User: The target is an ArsR family transcriptional regulator from a Candidatus Bathyarchaeota archaeon: MLKILFGDNALTKILDFFLENRFWDYTKTDVAREAEVSRVQLYRVWPILEKLRIVKPSRKIGATVLYKANTESPIFKKLSELALEIASKAHEETIKEEEKVAVPVEA

The starting binder is a nanobody: EVQLVESGGGLVQTGGSLRLSCTASGSLSRFNELGWYRQVPGTQYELVAGILSGGVTWYEDSVKGRFTISRDNAKNTLYLQMNSLKPEDTGMYYCAGSSSGSTDESWGQGTQVTVSS

Structure prediction before any mutation:
């Protein structure tokens, strides 16, 4: 999760949403609701996500455009690798804290 | 690997109801993008209803107001309540899900829904 390193804000919430949800496409309204950001916050952030090709248009339903994680983007791939490394390091620290409780080997 | 198993399909008359269930061999909560697809043989799969881990739902226009998707993590089950069924709802219904960070879906074997006139 990028928010562990960069803080819990509109940008990291939306980035973490697309890093975790890569199969479906979404309206901006769905992204805002699921990521728990306001529409104003989403619209402020959205142009940079498109410019850096972190998200891509997928299809159009009427006037509404749906967007998807751009998993082929070099920037998206590096964000994915970074998020994985952050999560791995945080997991290692959790295991170390649990070991201090003298839990048996099978724990 | 996690396996998905559907149940609850069957034959029903127009205007009837069915409730489909989908259980996972592991934890259903590992799936972020979880939903129901349907297919009439010789056609493309259609996502009928979806639910995200945060609770946001999506429905195809033709089923909106008639179908309700829900998940019960305590029972490890995804549901599709289908009301006011029409003959055009006939098809094979599949539970499918994608886990966090995955680009692939896991699919069940499907359950047949047949709506007679």
């Amino acid at each position: 999760m990028l928010k562990i390193l960069f803080g819990d804000n509109a940008l990291t919430k939306i980035l973490d949403f697309f890093l975790e949800n890569r199969f479906w496409d979404y309206t901006k309204t769905d992204v805002a609701r699921e990521a728990e950001v306001s529409r104003v916050q989403l619209y402020r952030v959205w142009p940079i996500l498109e410019k850096l090709r972190i998200v891509k248009p997928s299809r159009k339903i009427g006037a509404t455009v749906l967007y998807k994680a751009n998993t082929e983007s070099p920037i998206f791939k590096k964000l994915s690798e970074l998020a994985l490394e952050i999560a791995s390091k945080a997991h290692e620290e959790t295991i170390k804290e649990e070991e201090k409780v003298a839990v048996p080997v099978e724990a | 690997e996690v396996q998905l198993v559907e149940s609850g399909g069957g034959l029903v008359q127009t205007g009837g109801s069915l409730r489909l269930s989908c259980t996972a061999s592991g934890s259903l909560s590992r799936f972020n993008e979880l939903g129901w697809y349907r297919q009439v043989p010789g056609t493309q799969y259609e996502l009928v209803a979806g639910i995200l881990s945060g609770g946001v739902t999506w429905y195809e226009d033709s089923v909106k107001g008639r179908f309700t998707i829900s998940r019960d993590n305590a029972k490890n089950t995804l549901y599709l309540q289908m009301n006011s069924l029409k003959p055009e709802d006939t098809g094979m219904y599949y539970c499918a899900g994608s886990s966090s960070g995955s680009t692939d879906e896991s699919w069940g074997q499907g359950t047949q829904v047949t709506v007679s006139s």

How does it sit?

Expert: It centres on the target's N21 to Y26 loop, numbering each chain sequentially. Binder E33, in CDR1, hydrogen bonds to target Y26 and the backbone of F23 and W24. Framework residues Y37 and L47 meet target W24, CDR2 reaches the target helix carrying R33 and E34, and CDR3 lies along target E20, R22 and F23. All structures and outcomes here are computed, not measured.

User: Is swapping the binder's G to L at position 101 harmful or helpful?

Expert: Neither, by prediction. Glycine's backbone bond to target E20 goes, and leucine only grazes target L84, so that bond seems dispensable here. The starting design remains the current lead.

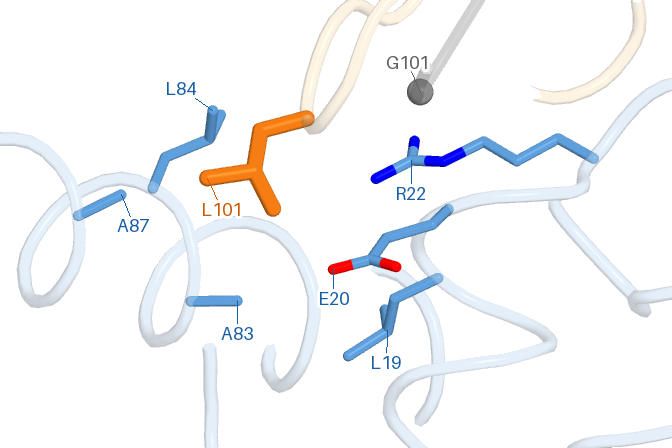
G (gray) to L (orange) at position 101, with target residues including E20, R22 and L84 in blue. The close-ups each come from a single predicted structure, whose polar contacts are dashed; the text goes by what most predictions agree on, which may be fewer bonds.

User: Is S to T at position 102 an upgrade or a downgrade?

Expert: A large predicted downgrade. Serine only brushes target R22 and F23, yet threonine leaves no reliable docking. Such light contacts don't explain the loss.

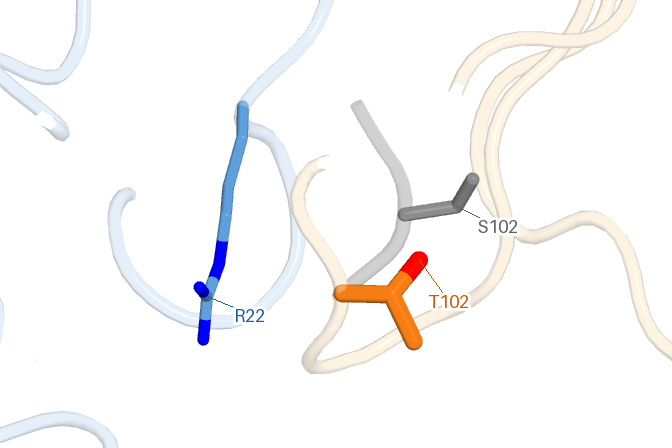
S to T at position 102, beside target R22.

User: Where does G to D at position 54 land relative to the current lead?

Expert: Far below it, as modelled. Glycine's backbone bonds to target E34, while the variant has no convincing placement. Aspartate may repel that glutamate, or strain a turn that needs glycine's flexibility.

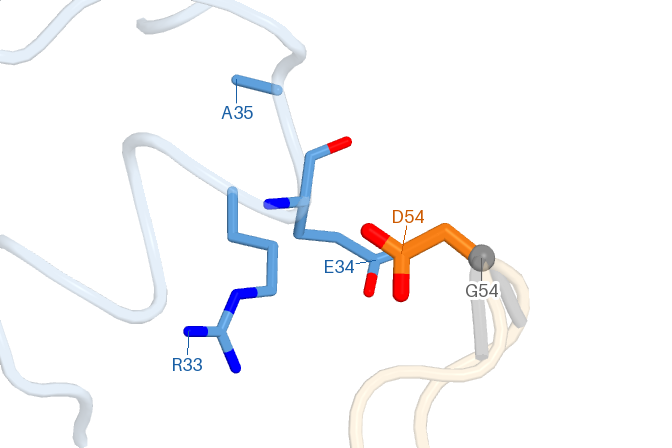
G to D at position 54, overlaid on the earlier pose near target R33 and E34.

User: Is E to I at position 33 predicted to be an improvement?

Expert: No, a long way backward. Glutamate bonds to the target loop's backbone and Y26. Isoleucine's side chain cannot hydrogen bond, which probably explains why no dependable complex emerges.

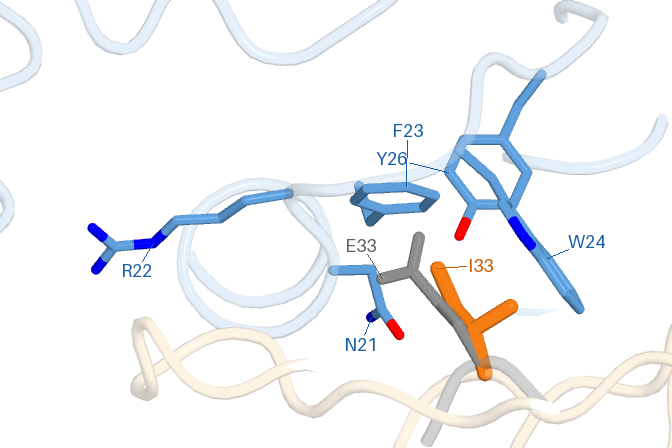
E to I at position 33, overlaid on the earlier pose near target F23, W24 and Y26.

User: This step combines G to I at position 101, D to E at position 104 and E to D at position 105. Is complex formation favoured or disfavoured?

Expert: Disfavoured, in the prediction. I101 loses the bond to target E20, E104 gives up a light touch on target F23, and D105 still rests against that ring. Binder S100 gains contact with target E20, while L52 leaves target F17. No single swap can be blamed.

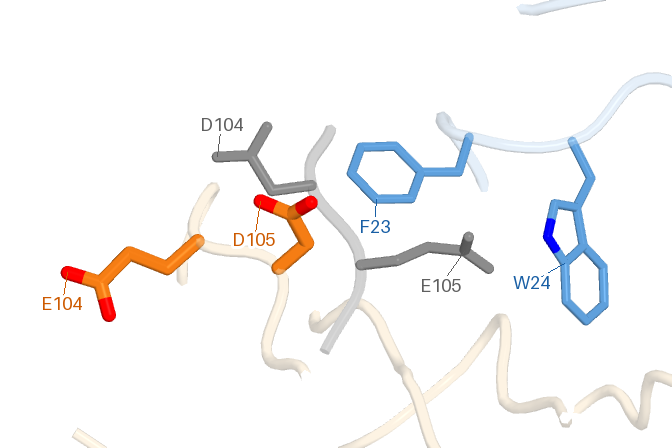
E to D at position 105 and D to E at position 104, near target F23 and W24.

User: Are E to D at position 33, L to M at position 34 and E to D at position 105 together harmful or helpful?

Expert: Very harmful, the prediction suggests. The original residues grip the target loop, skim its W24 and lean on its F23, respectively. The variant has no trustworthy pose in which to trace new contacts.

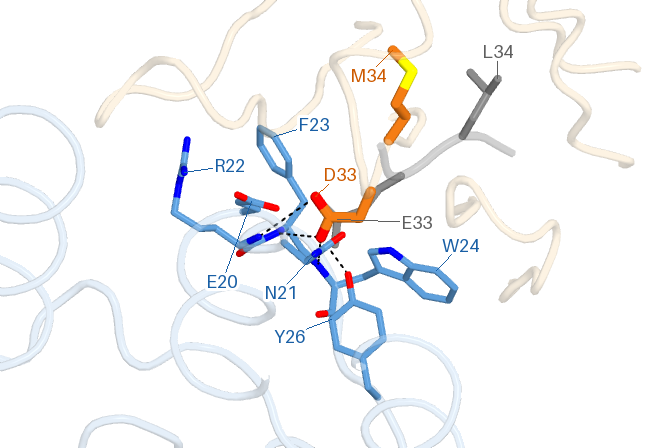
E to D at position 33 and L to M at position 34, near target F23, W24 and Y26.

User: Is E to D at position 33 alone an upgrade or a downgrade?

Expert: A steep computed downgrade, again without reliable docking. Aspartate keeps the charge but is one carbon shorter, so it probably cannot reach glutamate's partners in the target loop. This swap could account for the previous step's loss.

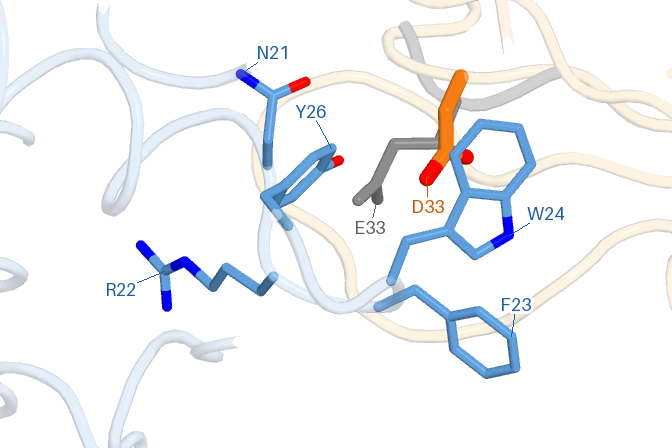
E to D at position 33, overlaid on the earlier pose near target F23, W24 and Y26.

User: Where does S to T at position 98 land?

Expert: Above the current lead in the predictions, so it takes over. Both residues sit against target F23; threonine's extra methyl may fit the aromatic ring more snugly.

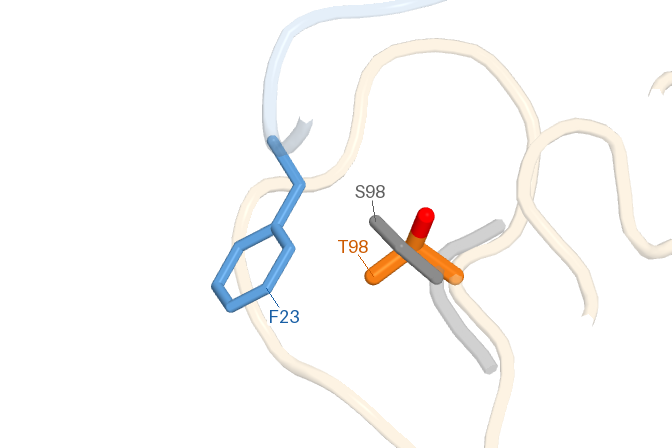
S to T at position 98, beside target F23.

User: With T98 kept, is V to M at position 56 expected to improve things?

Expert: No, it is a setback. Valine touches target D30, R33 and E34, and methionine trades R33 for Y26. Binder N32 and S100 gain bonds to target E20, but binder E33 loses its packing against target Y26, as does T103 against target R22. The longer side chain may unsettle the wider fit.

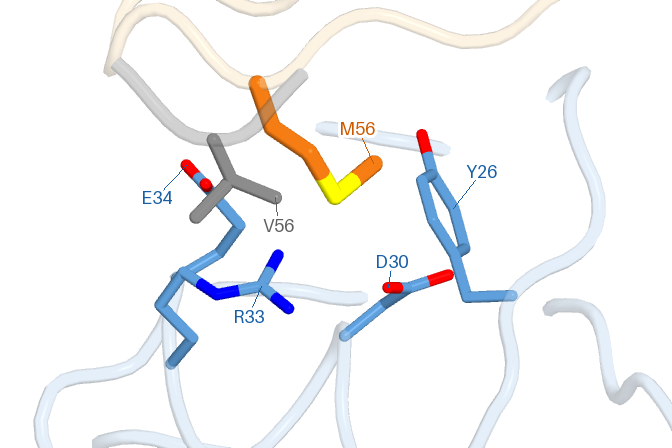
V to M at position 56, among target Y26, D30, R33 and E34.

User: Do G to W at position 35, G to I at position 55 and G to A at position 101 favour the complex?

Expert: It is predicted to be strongly disfavoured, with no credible placement. G35 and G55 lie lightly against target W24 and E34, respectively, and G101 bonds to target E20. Added bulk may crowd the interface, though the swaps can't be separated.

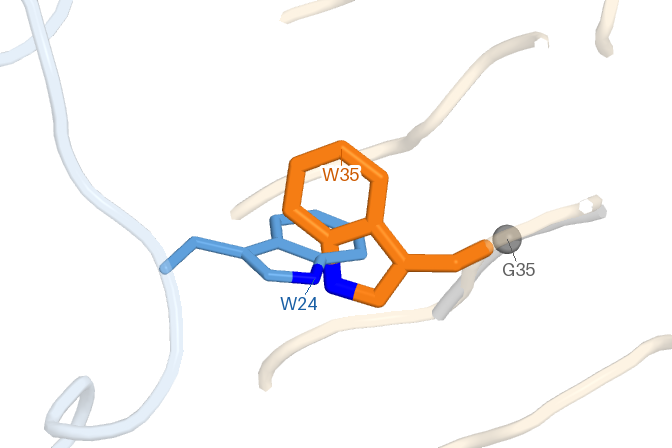
G to W at position 35, overlaid on the earlier pose beside target W24.

User: Are S to R at position 53, G to P at position 55 and S to L at position 99 harmful or helpful?

Expert: Helpful, as computed, and all three join T98 in the current lead. S53 and G55 only skim target E34; now R53's backbone bonds to it, and P55 nestles against target R33 and E34. L99 loses serine's faint contact with target E20. Binder N32, V56 and W58 gain bonds to target E20, E34 and D25, respectively. Proline may stiffen CDR2 in a useful shape, but the credit belongs to the set.

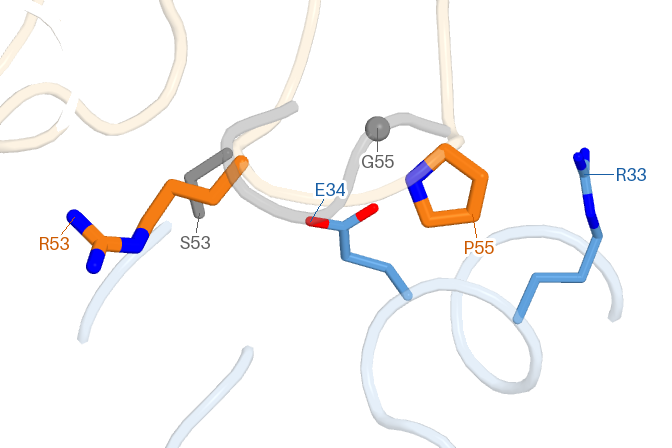
G to P at position 55 and S to R at position 53, beside target R33 and E34.

User: Do N to R at position 32, T to H at position 98 and E to D at position 105 make an upgrade or a downgrade?

Expert: A severe modelled downgrade. N32 bonds to target E20, while T98 and E105 lie against target F23. The variant finds no dependable position, leaving the cause unclear.

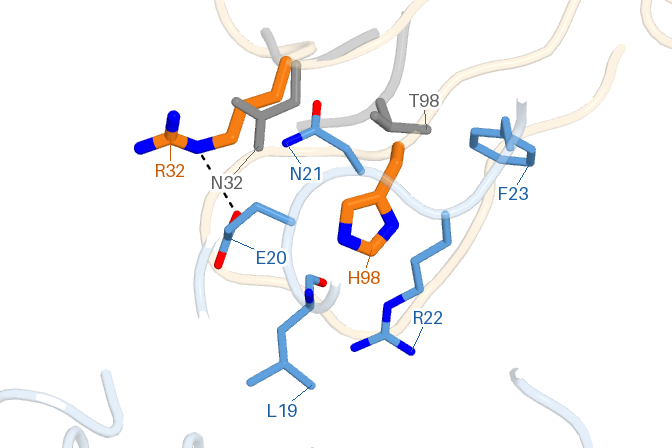
T to H at position 98 and N to R at position 32, near target E20 and F23.

User: Where does V to Y at position 56 land?

Expert: Below the current lead, by prediction. Tyrosine keeps valine's contacts and adds target W24 and Y26, but binder R53 and W58 lose their bonds to target E34 and D25. As with methionine, extra size seems to disturb other contacts.

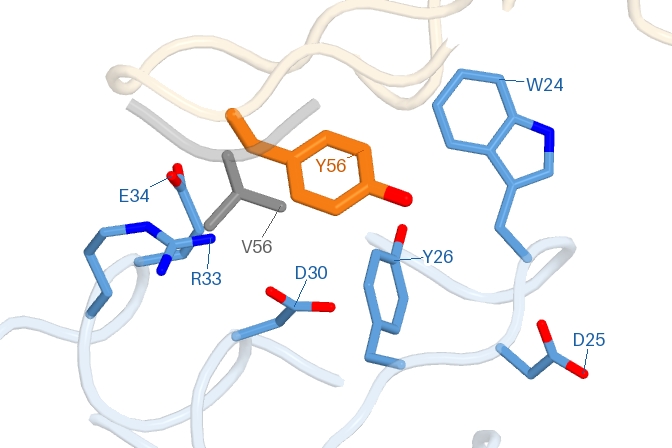
V to Y at position 56, among target W24, Y26, D30 and E34.

User: Is E to D at position 33 predicted to improve the current lead as it now stands?

Expert: No, it falls far behind and cannot be placed reliably. Glutamate here also bonds to the backbone of target R22, and the swaps carried forward apparently don't compensate for a shorter reach.

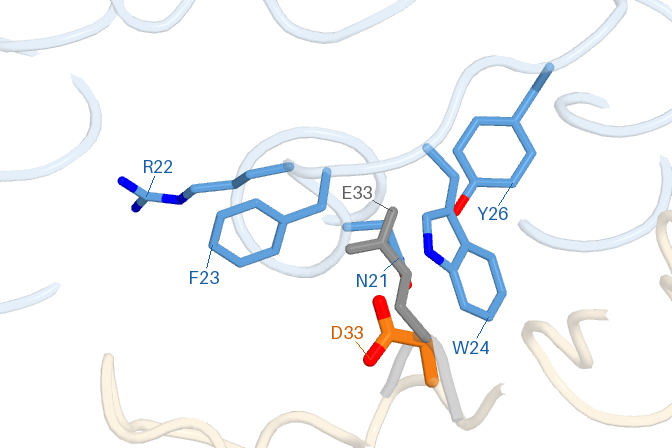
E to D at position 33, overlaid on the earlier pose near target R22, F23 and W24.

User: Is the complex favoured or disfavoured by E to L at position 33?

Expert: Heavily disfavoured, as modelled, with no convincing docking. Like isoleucine, leucine offers hydrophobic bulk where the target loop seems to need hydrogen bond acceptors.

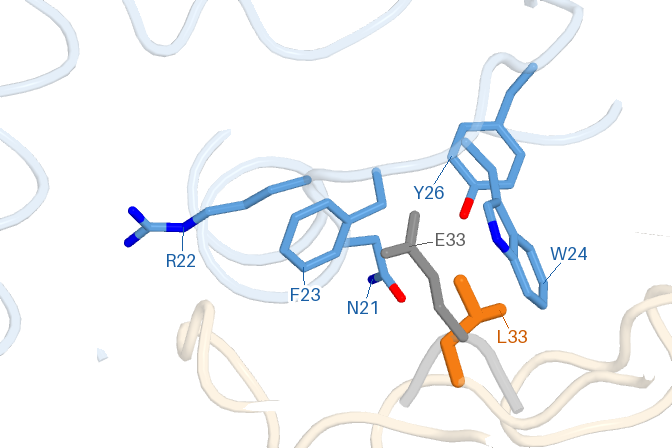
E to L at position 33, overlaid on the earlier pose near target F23, W24 and Y26.

User: Is P to R at position 55 harmful or helpful?

Expert: Very harmful, by prediction. Arginine replaces proline's packing with a salt bridge to target E34, but binder R53 and G54 lose their backbone bonds to that residue, and L52 leaves target W24. Loop shape appears to matter more than charge pairing.

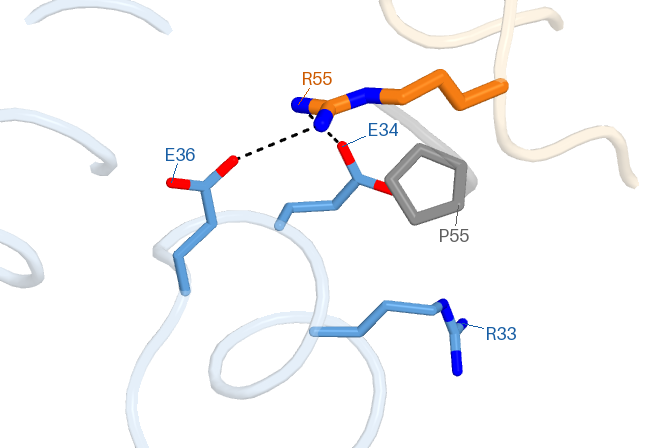
P to R at position 55, near target R33, E34 and E36.

User: Is N to S at position 32 an upgrade or a downgrade?

Expert: A predicted upgrade, which becomes the current lead. Serine keeps the bond to target E20's backbone and drops asparagine's other contacts there. Binder G101 switches from that glutamate's side chain to its backbone and also bonds to target R22, while W58 loses its bond to target D25. The smaller residue may let CDR3 settle better.

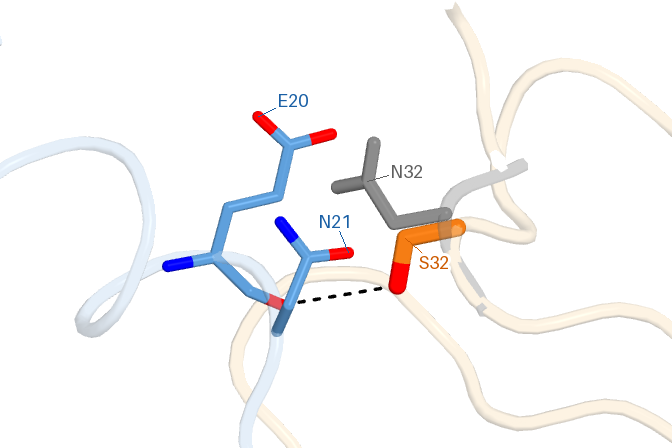
N to S at position 32, beside target E20 and N21.

User: Where does S to D at position 100 land?

Expert: Below the current lead, as computed. Serine hydrogen bonds to target E20, whereas aspartate puts a negative charge beside it. Repulsion probably explains why binder G101 loses both its bonds and T98 slips off target F23.

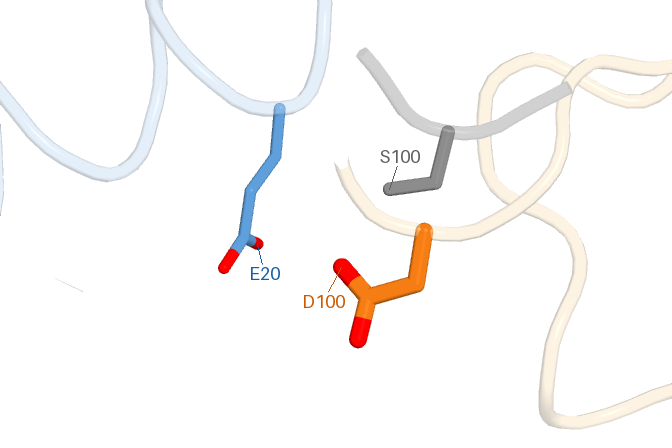
S to D at position 100, beside target E20.

User: Which design is best overall?

Expert: The one carrying S32, R53, P55, T98 and L99, predicted to be far better than the start, with a confidently modelled interface: EVQLVESGGGLVQTGGSLRLSCTASGSLSRFSELGWYRQVPGTQYELVAGILRGPVTWYEDSVKGRFTISRDNAKNTLYLQMNSLKPEDTGMYYCAGTLSGSTDESWGQGTQVTVSS

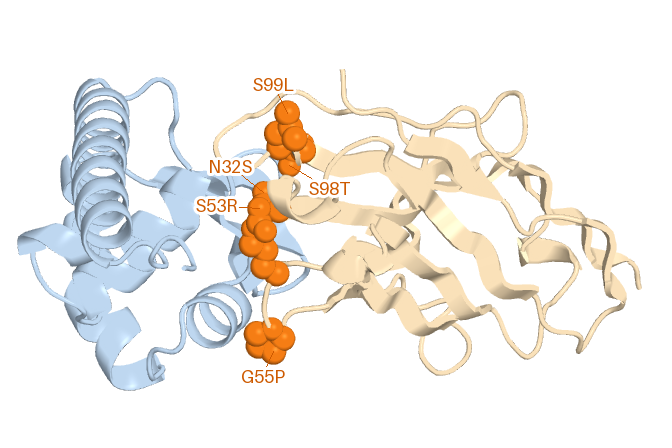
The final complex, with the target pale blue, the binder pale orange and side chains that differ from the start as orange spheres.

User: What does this target want from a binder?

Expert: The predictions favour glutamate at binder position 33, with the reach and polarity to bond into the target loop. Around it, Y37, L47 and L52 hold target W24, while T98 and E105 meet target F23. In CDR2, they favour G54, P55 and a compact V56, in a loop that offers its backbone to target E34. Near target E20, they favour small, neutral serines at binder positions 32 and 100.

They argue against shortening E33 or making it hydrophobic, enlarging V56, putting arginine at 55 or threonine at 102, and adding acidic side chains beside target E20 or E34.